# Editing a minibinder against a Chitinophagaceae thioredoxin family protein

Target, a thioredoxin family protein from Chitinophagaceae: MYYDEYRRLIDAFLMVGKSTAKRESESLVEYSKLNVVRMNRLDKTTEIIPELRERISEISAPQTWLVLTEGWCGDAAQIVPVLNKIAELNSNIQLKFLLRDEHLELMNQYLTNGKSQSIPKLVVLDEHNNELFNWGPRPHALQELFYHMKANAMNNDSIKEEIHKWYAKDKTVSIQKDLLALLQDSL

Starting binder: MTAWERLEDLARRTGNPAIRRLARALEGSDASPEERAEAMLRLAQDMDDDDDEDFEDLLFIAGQFRR

All structures and binding effects described here were computed, and none was measured.

## 1. Glu34Asp + Asp52Lys + Arg66Lys

Introduced into the starting binder, Glu34Asp + Asp52Lys + Arg66Lys gave a predicted affinity that was severely compromised. In the starting design, Glu34 in the binder's third helix formed a salt bridge with target Lys33. In its fourth helix, Asp52 paired with target Arg41 and Lys171, and Arg66 with target Glu30.

The variant could not be placed reliably on the target. Putting a positive charge beside Arg41 and Lys171 was a plausible cause, although the other edits shortened side chains that made salt bridges. The starting design remained the parent, the design on which the next edits were made.

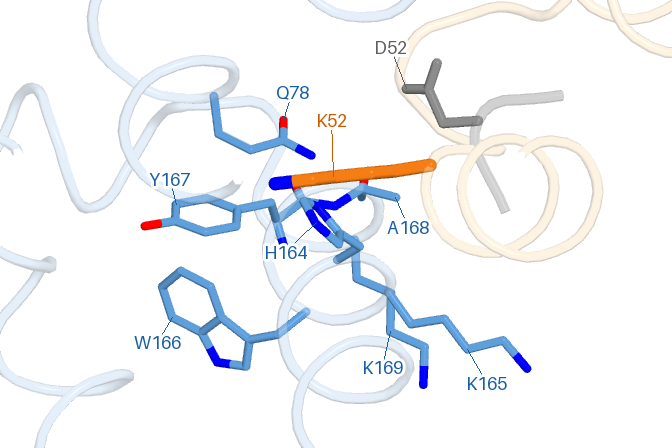
Asp52Lys is overlaid on the parent's pose near target His164, Ala168 and Lys169, with the old side chain gray, the new one orange and target residues blue. Dashes in these pictures mark polar contacts in a single prediction; the discussion ignores those that don't recur across predictions.

## 2. Gln45Asn + Glu53Leu

With Gln45Asn + Glu53Leu, predicted binding went up. Gln45, in the binder's third helix, had rested against target Val37 and made a backbone hydrogen bond with Lys44. The shorter Asn45 hydrogen-bonded to target Asn40 instead.

In the fourth helix, Glu53 had touched target Lys169, whereas Leu53 lay against Lys165 as well. Lysine has a hydrocarbon stem beneath its charged tip, which can accommodate a nonpolar neighbor. Either edit could have supplied the gain, and both were carried forward.

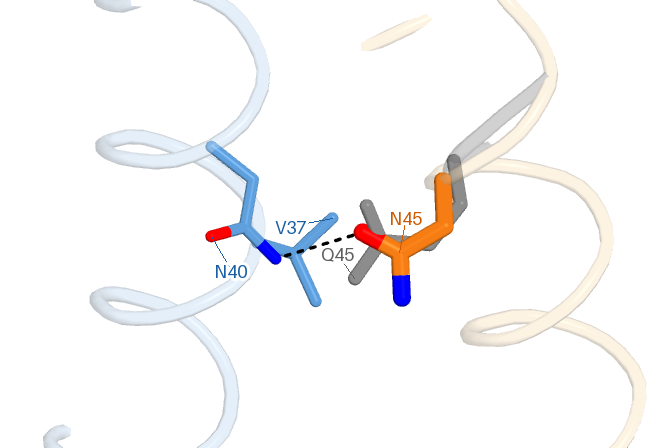
Gln45Asn is shown with target Val37 and Asn40.

## 3. Ala44Tyr + Met47Val + Arg66Lys

Ala44Tyr + Met47Val + Arg66Lys was predicted to impair binding greatly, and the parent was kept. Binder Ala44, in the third helix, had only grazed target Val37, while Met47 in the following loop made a backbone hydrogen bond with target Arg41. Arg66 had paired with target Glu30.

No dependable complex emerged. Tyrosine may have been too large for its space, or the branched valine may have altered the loop. Arg66Lys had also appeared in variant 1, but was never tested alone.

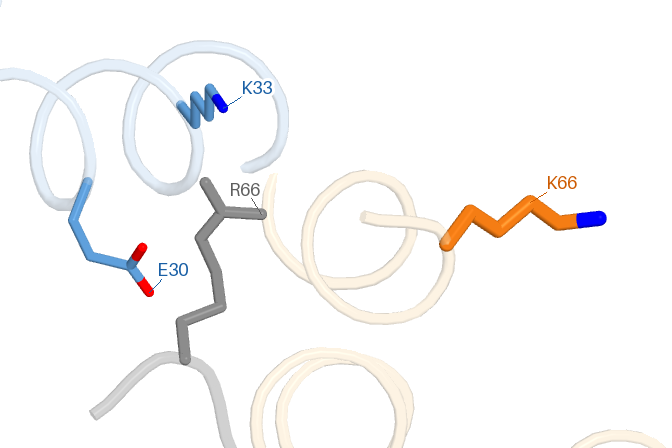
Arg66Lys is overlaid on the parent's pose beside target Glu30 and Lys33.

## 4. Arg6Gln

The Arg6Gln variant was predicted to lose affinity for the target. Arg6 reached from the binder's first helix to form a salt bridge with target Glu161, whereas the shorter, neutral glutamine made no lasting contact. This single edit suggested that the charge pair was useful, and Arg6 stayed.

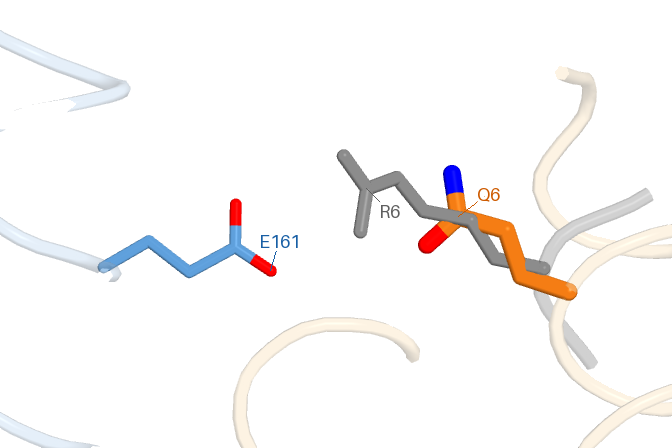
Arg6Gln is shown with target Glu161.

## 5. Leu53Ala

Leu53Ala gave a lower computed affinity and was discarded. Leucine had lain against target Lys165 and Lys169, but alanine kept no consistent contact, suggesting that the position needed enough length to reach them. Elsewhere, binder Arg6 came close to the like charge of target Lys165, and binder Arg67 lost its salt bridge with target Asp157. Those shifts may have added to the loss.

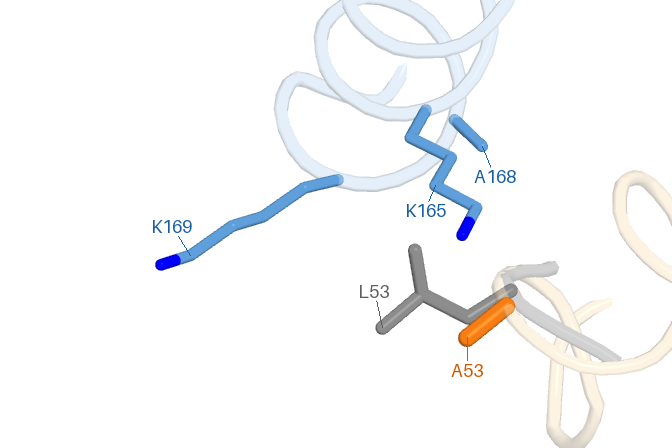
Leu53Ala is shown with target Lys165, Ala168 and Lys169.

## 6. Leu41Ile + Leu53Gln + Glu56Asp

With Leu41Ile + Leu53Gln + Glu56Asp, modelled binding went down sharply. In the binder's third helix, Ile41 retained leucine's contact with target Leu34 but lost Val37. Gln53 exchanged contact with the lysine side chains for a hydrogen bond to the backbone of target Lys165.

Glu56, in the fourth helix, had formed a salt bridge with target Arg38 and a hydrogen bond with Gln78. Asp56 made neither and lay against target His164 and Ala168. Aspartate has the same charge but is one methylene shorter, so reach may have mattered. The effects could not be separated, and all three edits were dropped.

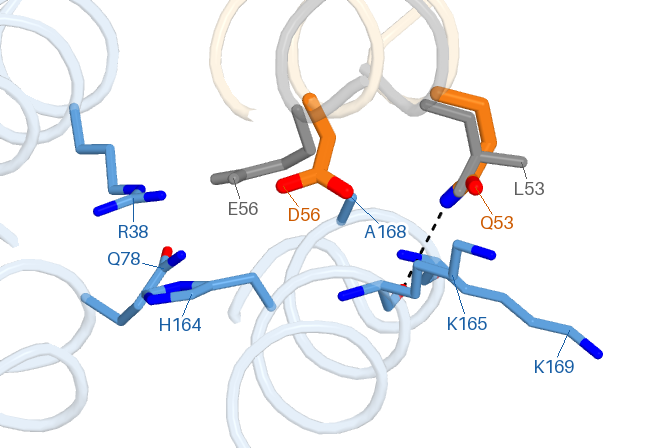
Glu56Asp + Leu53Gln is shown with target Arg38, Gln78, His164, Lys165, Ala168 and Lys169.

## 7. Phe55Ala + Leu59Glu

Phe55Ala + Leu59Glu was expected to weaken binding drastically, leaving the parent in place. These residues sat one turn apart on the binder's fourth helix. Phe55 had covered target Val37, Arg38 and Arg41, and Leu59 had met Leu34, Val37 and Arg38.

The variant had no trustworthy bound position. Removing the ring and placing a charge beside Leu34 and Val37 likely disrupted a shared hydrophobic patch.

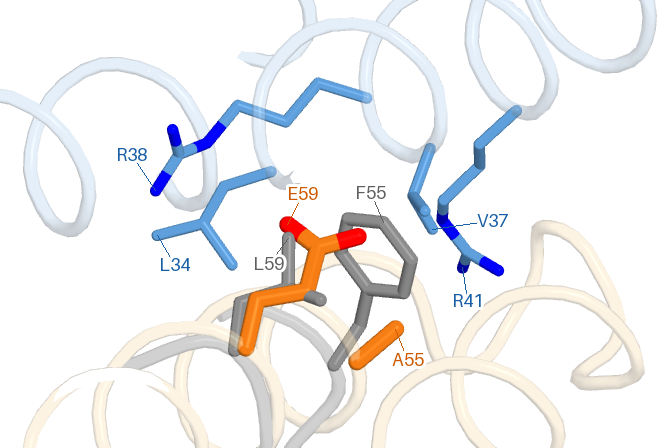
Phe55Ala + Leu59Glu is overlaid on the parent's pose with target Leu34, Val37, Arg38 and Arg41.

## 8. Asp50Val

The Asp50Val variant gained predicted affinity and became the parent. Position 50, in the loop between the binder's third and fourth helices, made a backbone hydrogen bond with target Arg41 both before and after the edit. Binder Leu53 gained contact with target Ala168, while Met47 lost its hydrogen bond to Arg41.

These contacts did not clearly explain the gain. Valine may have reshaped the loop or eased repulsion within a run of acidic binder residues.

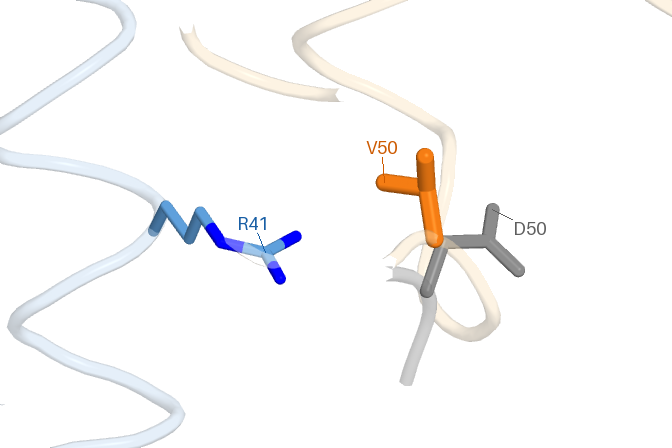
Asp50Val is shown with target Arg41.

## 9. Arg6Thr + Asp51Glu + Phe55Pro

Introduced into the new parent, Arg6Thr + Asp51Glu + Phe55Pro gave a far poorer predicted affinity, so none was retained. The binding arrangement became uncertain. Threonine could not reproduce Arg6's salt bridge with target Glu161, and proline both removed the ring that covered target Val37 and risked distorting the fourth helix. Binder Asp51, in the loop, had only brushed target Arg41, making its edit a less obvious cause.

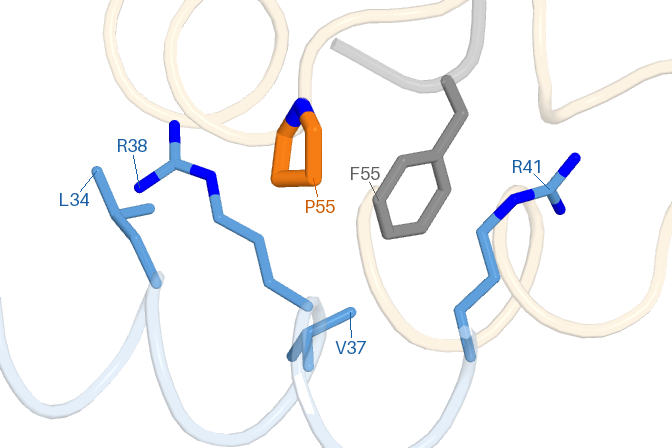
Phe55Pro is overlaid on the parent's pose with target Leu34, Val37, Arg38 and Arg41.

## 10. Phe55Asp

With Phe55Asp alone, predicted binding fell steeply, and no convincing complex was obtained. Aspartate might have seemed a good partner for target Arg38 and Arg41. However, phenylalanine had lain against those residues and Val37, and a small charged group could not offer the same broad surface. The site appeared to need nonpolar coverage despite its positive charge, and Phe55 stayed.

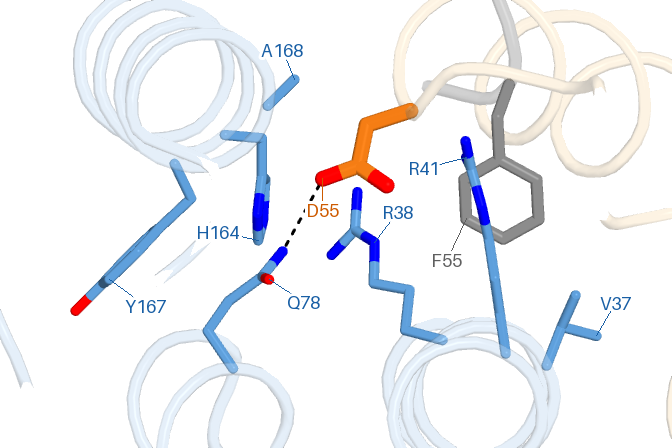
Phe55Asp is shown with target residues including Val37, Arg38 and Arg41.

## 11. Asp51Gly + Phe60Trp + Arg66Tyr

Asp51Gly + Phe60Trp + Arg66Tyr was predicted to improve binding. In the binder's fourth helix, Phe60 had touched target Lys160, Glu161 and His164. Trp60 concentrated on Glu161 and added a hydrogen bond, which tryptophan's ring NH can donate and phenylalanine cannot.

Tyr66 stayed against target Glu30, giving up arginine's salt bridge but also its proximity to the like charge of target Lys33. Gly51, like the aspartate before it, scarcely met target Arg41, although it removed another negative charge from the loop. No edit could be credited individually, and all three entered the parent.

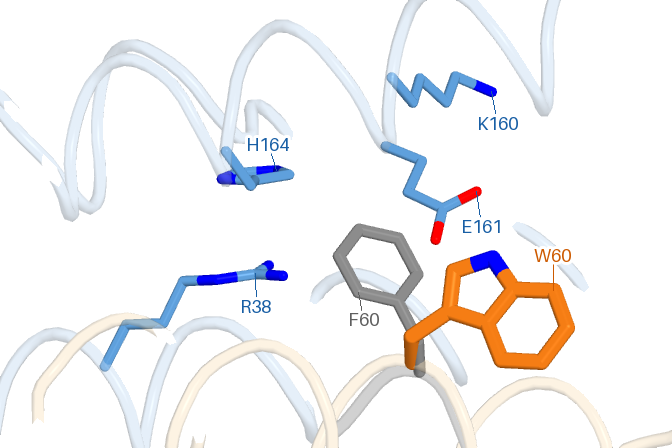
Phe60Trp is shown with target Arg38, Lys160, Glu161 and His164.

## 12. Arg6Ala + Glu56Arg + Leu59Gln

The Arg6Ala + Glu56Arg + Leu59Gln variant was expected to lose much of its affinity and was set aside. Its placement was unreliable, but the parent's contacts suggested several causes. Ala6 could not pair with target Glu161, Arg56 put a positive charge where glutamate had paired with target Arg38, and Gln59 brought a polar group to target Val37.

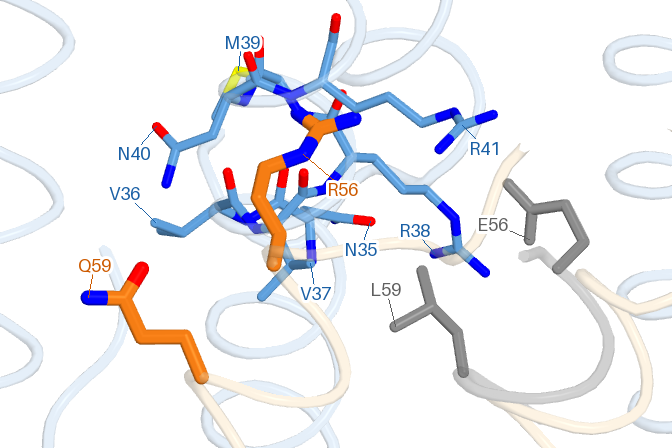
Glu56Arg + Leu59Gln is overlaid on the parent's pose near target Val37, Arg38 and Arg41.

## 13. Gly51Arg + Glu56Arg

Gly51Arg + Glu56Arg left the computed affinity badly compromised, and the parent stood. Again, no credible bound arrangement was found. Binder Gly51 had sat at the edge of target Arg41, and Glu56 had engaged target Arg38, Gln78 and His164. Both edits therefore added positive charge near target arginines. Repulsion was a reasonable explanation, though neither edit was isolated.

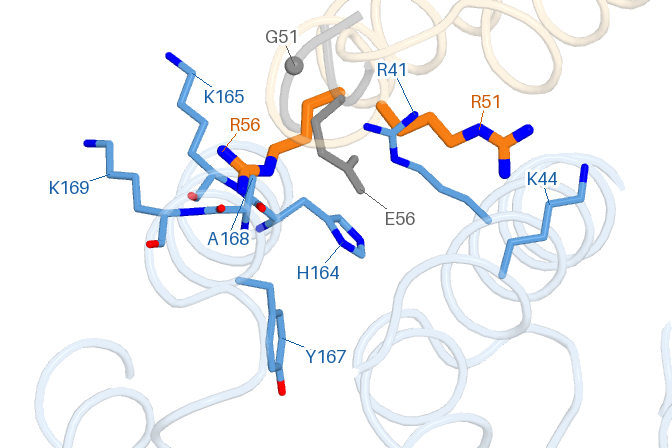
Glu56Arg + Gly51Arg is overlaid on the parent's pose near target Arg41, Lys44, His164 and Lys165.

## 14. Asp52Leu

With Asp52Leu, predicted binding went down, and the edit was not kept. Binder Asp52 had formed salt bridges with target Arg41 and Lys171 while touching Ala168. Leucine lay against the same residues without pairing with their charges. The cost could have come from the missing charge or from a bulky nonpolar group in a polar spot.

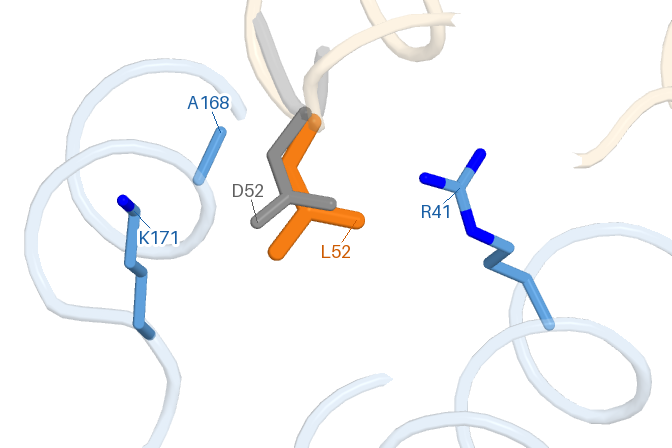
Asp52Leu is shown with target Arg41, Ala168 and Lys171.

## 15. Asp52Ala

Asp52Ala made little difference to predicted binding. Alanine retained only the contact with target Ala168, so the salt bridges to Arg41 and Lys171 appeared dispensable. Exposed charge pairs can contribute little because water also solvates them well. This made leucine's bulk the likelier problem in variant 14. With no gain from the edit, Asp52 remained.

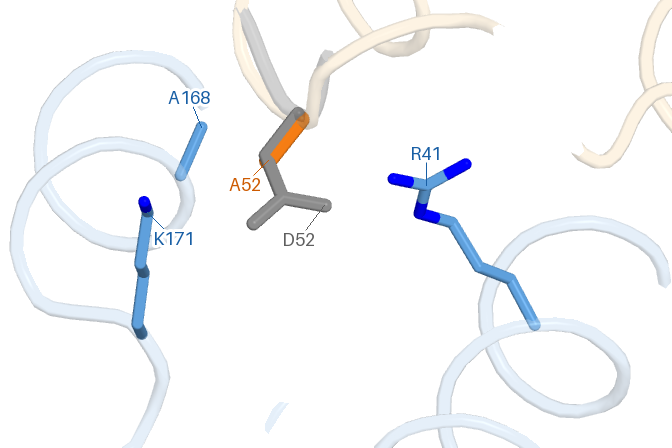
Asp52Ala is shown with target Arg41, Ala168 and Lys171.

## 16. Leu41Ala + Ala44Asp + Phe55Leu

The Leu41Ala + Ala44Asp + Phe55Leu variant lost a great deal of predicted affinity and was not pursued. Binder Leu41 had covered target Lys33, Leu34 and Val37, and both Ala44 and Phe55 also bordered Val37.

The variant found no well-defined position. Shrinking two hydrophobic residues while adding a charge probably spoiled the packing around that valine. Whether leucine alone could replace Phe55 remained open.

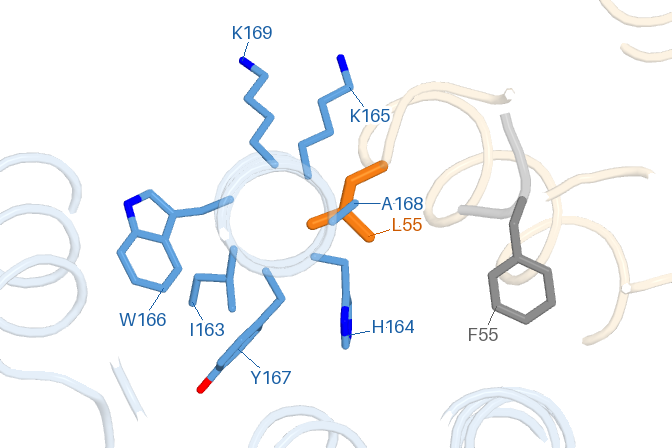
Phe55Leu is overlaid on the parent's pose with target residues including His164, Tyr167 and Ala168.

## 17. Leu53Glu

Introduced into the parent, Leu53Glu gave a predicted affinity that was roughly conserved, and Leu53 was retained. Restoring the original glutamate lost contact with target Lys165 but preserved Ala168 and Lys169, while binder Glu56 also came to touch Ala168.

Taken with the loss from alanine, this suggested that reach mattered more than hydrophobicity at position 53. It also hinted that Gln45Asn had contributed in variant 2, although the binder had since changed elsewhere.

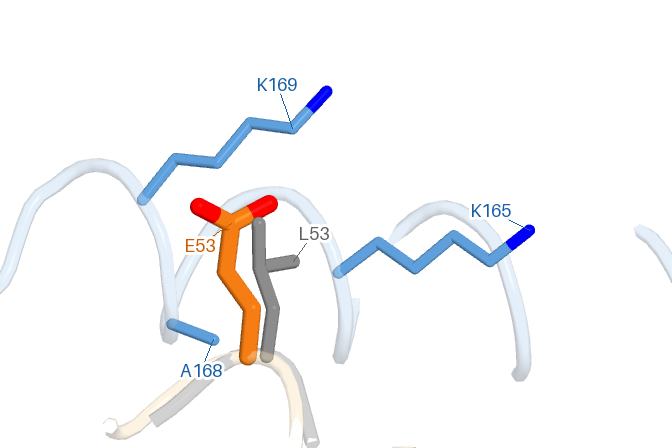
Leu53Glu is shown with target Lys165, Ala168 and Lys169.

## 18. Leu59Ile + Trp60Lys

With Leu59Ile + Trp60Lys, modelled binding stayed about where it was, and the parent was unchanged. Ile59 touched target Leu34 and Val37, where leucine had touched Val37 and Arg38. Lys60 replaced tryptophan's hydrogen bond to target Glu161 with a salt bridge. Elsewhere, binder Glu56 lost its hydrogen bond to target Gln78, and binder Asp57 no longer sat close to the like charge of Glu161. Both edits may have been tolerated, or their effects may have cancelled.

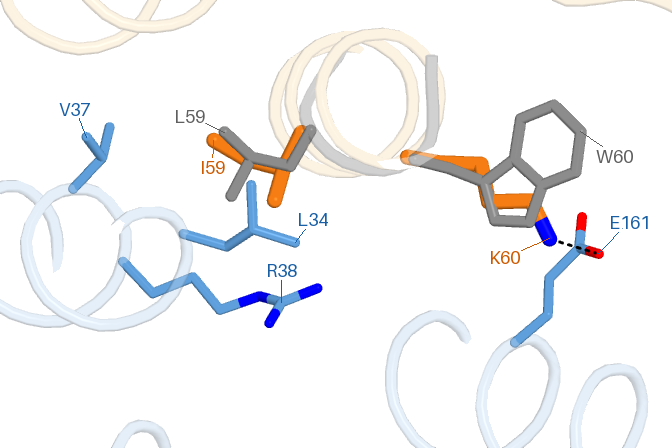
Leu59Ile + Trp60Lys is shown with target Leu34, Val37, Arg38 and Glu161.

## What this target wants from a binder

The best design was variant 11, carrying Gln45Asn + Asp50Val + Asp51Gly + Glu53Leu + Phe60Trp + Arg66Tyr. It had a confidently modelled interface and was predicted to bind far better than the starting design.

Final binder: MTAWERLEDLARRTGNPAIRRLARALEGSDASPEERAEAMLRLANDMDDVGDLDFEDLLWIAGQFYR

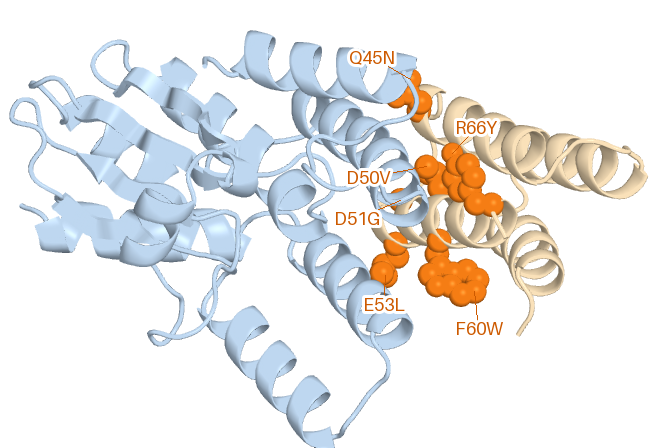
The whole final complex is shown with the target pale blue, the binder pale orange and side chains that differ from the start as orange spheres.

The predictions favored hydrophobic coverage of the target's helical surface around Leu34, Val37 and Arg38, supplied by binder Leu41, Phe55 and Leu59. The evidence was clearest for Phe55, since the other positions were edited only in combinations.

Around that patch, they favored binder Arg6 opposite target Glu161, and a side chain such as leucine or glutamate at 53 to reach target Lys169. Glu56 opposite target Arg38 appeared worth keeping, since every variant that changed it fared much worse, though always alongside other edits. Position 60 accommodated tryptophan or lysine as a partner for Glu161, and position 52 accepted aspartate or alanine. Valine was preferred to aspartate at loop position 50, while Asn45, Gly51 and Tyr66 were supported only as parts of combinations.

The predictions argued against aspartate at 55, alanine at 53, leucine at 52 and glutamine in place of Arg6. More tentatively, they disfavored polar or undersized side chains in the hydrophobic patch and new positive charges facing target Arg38, Arg41 and Lys171.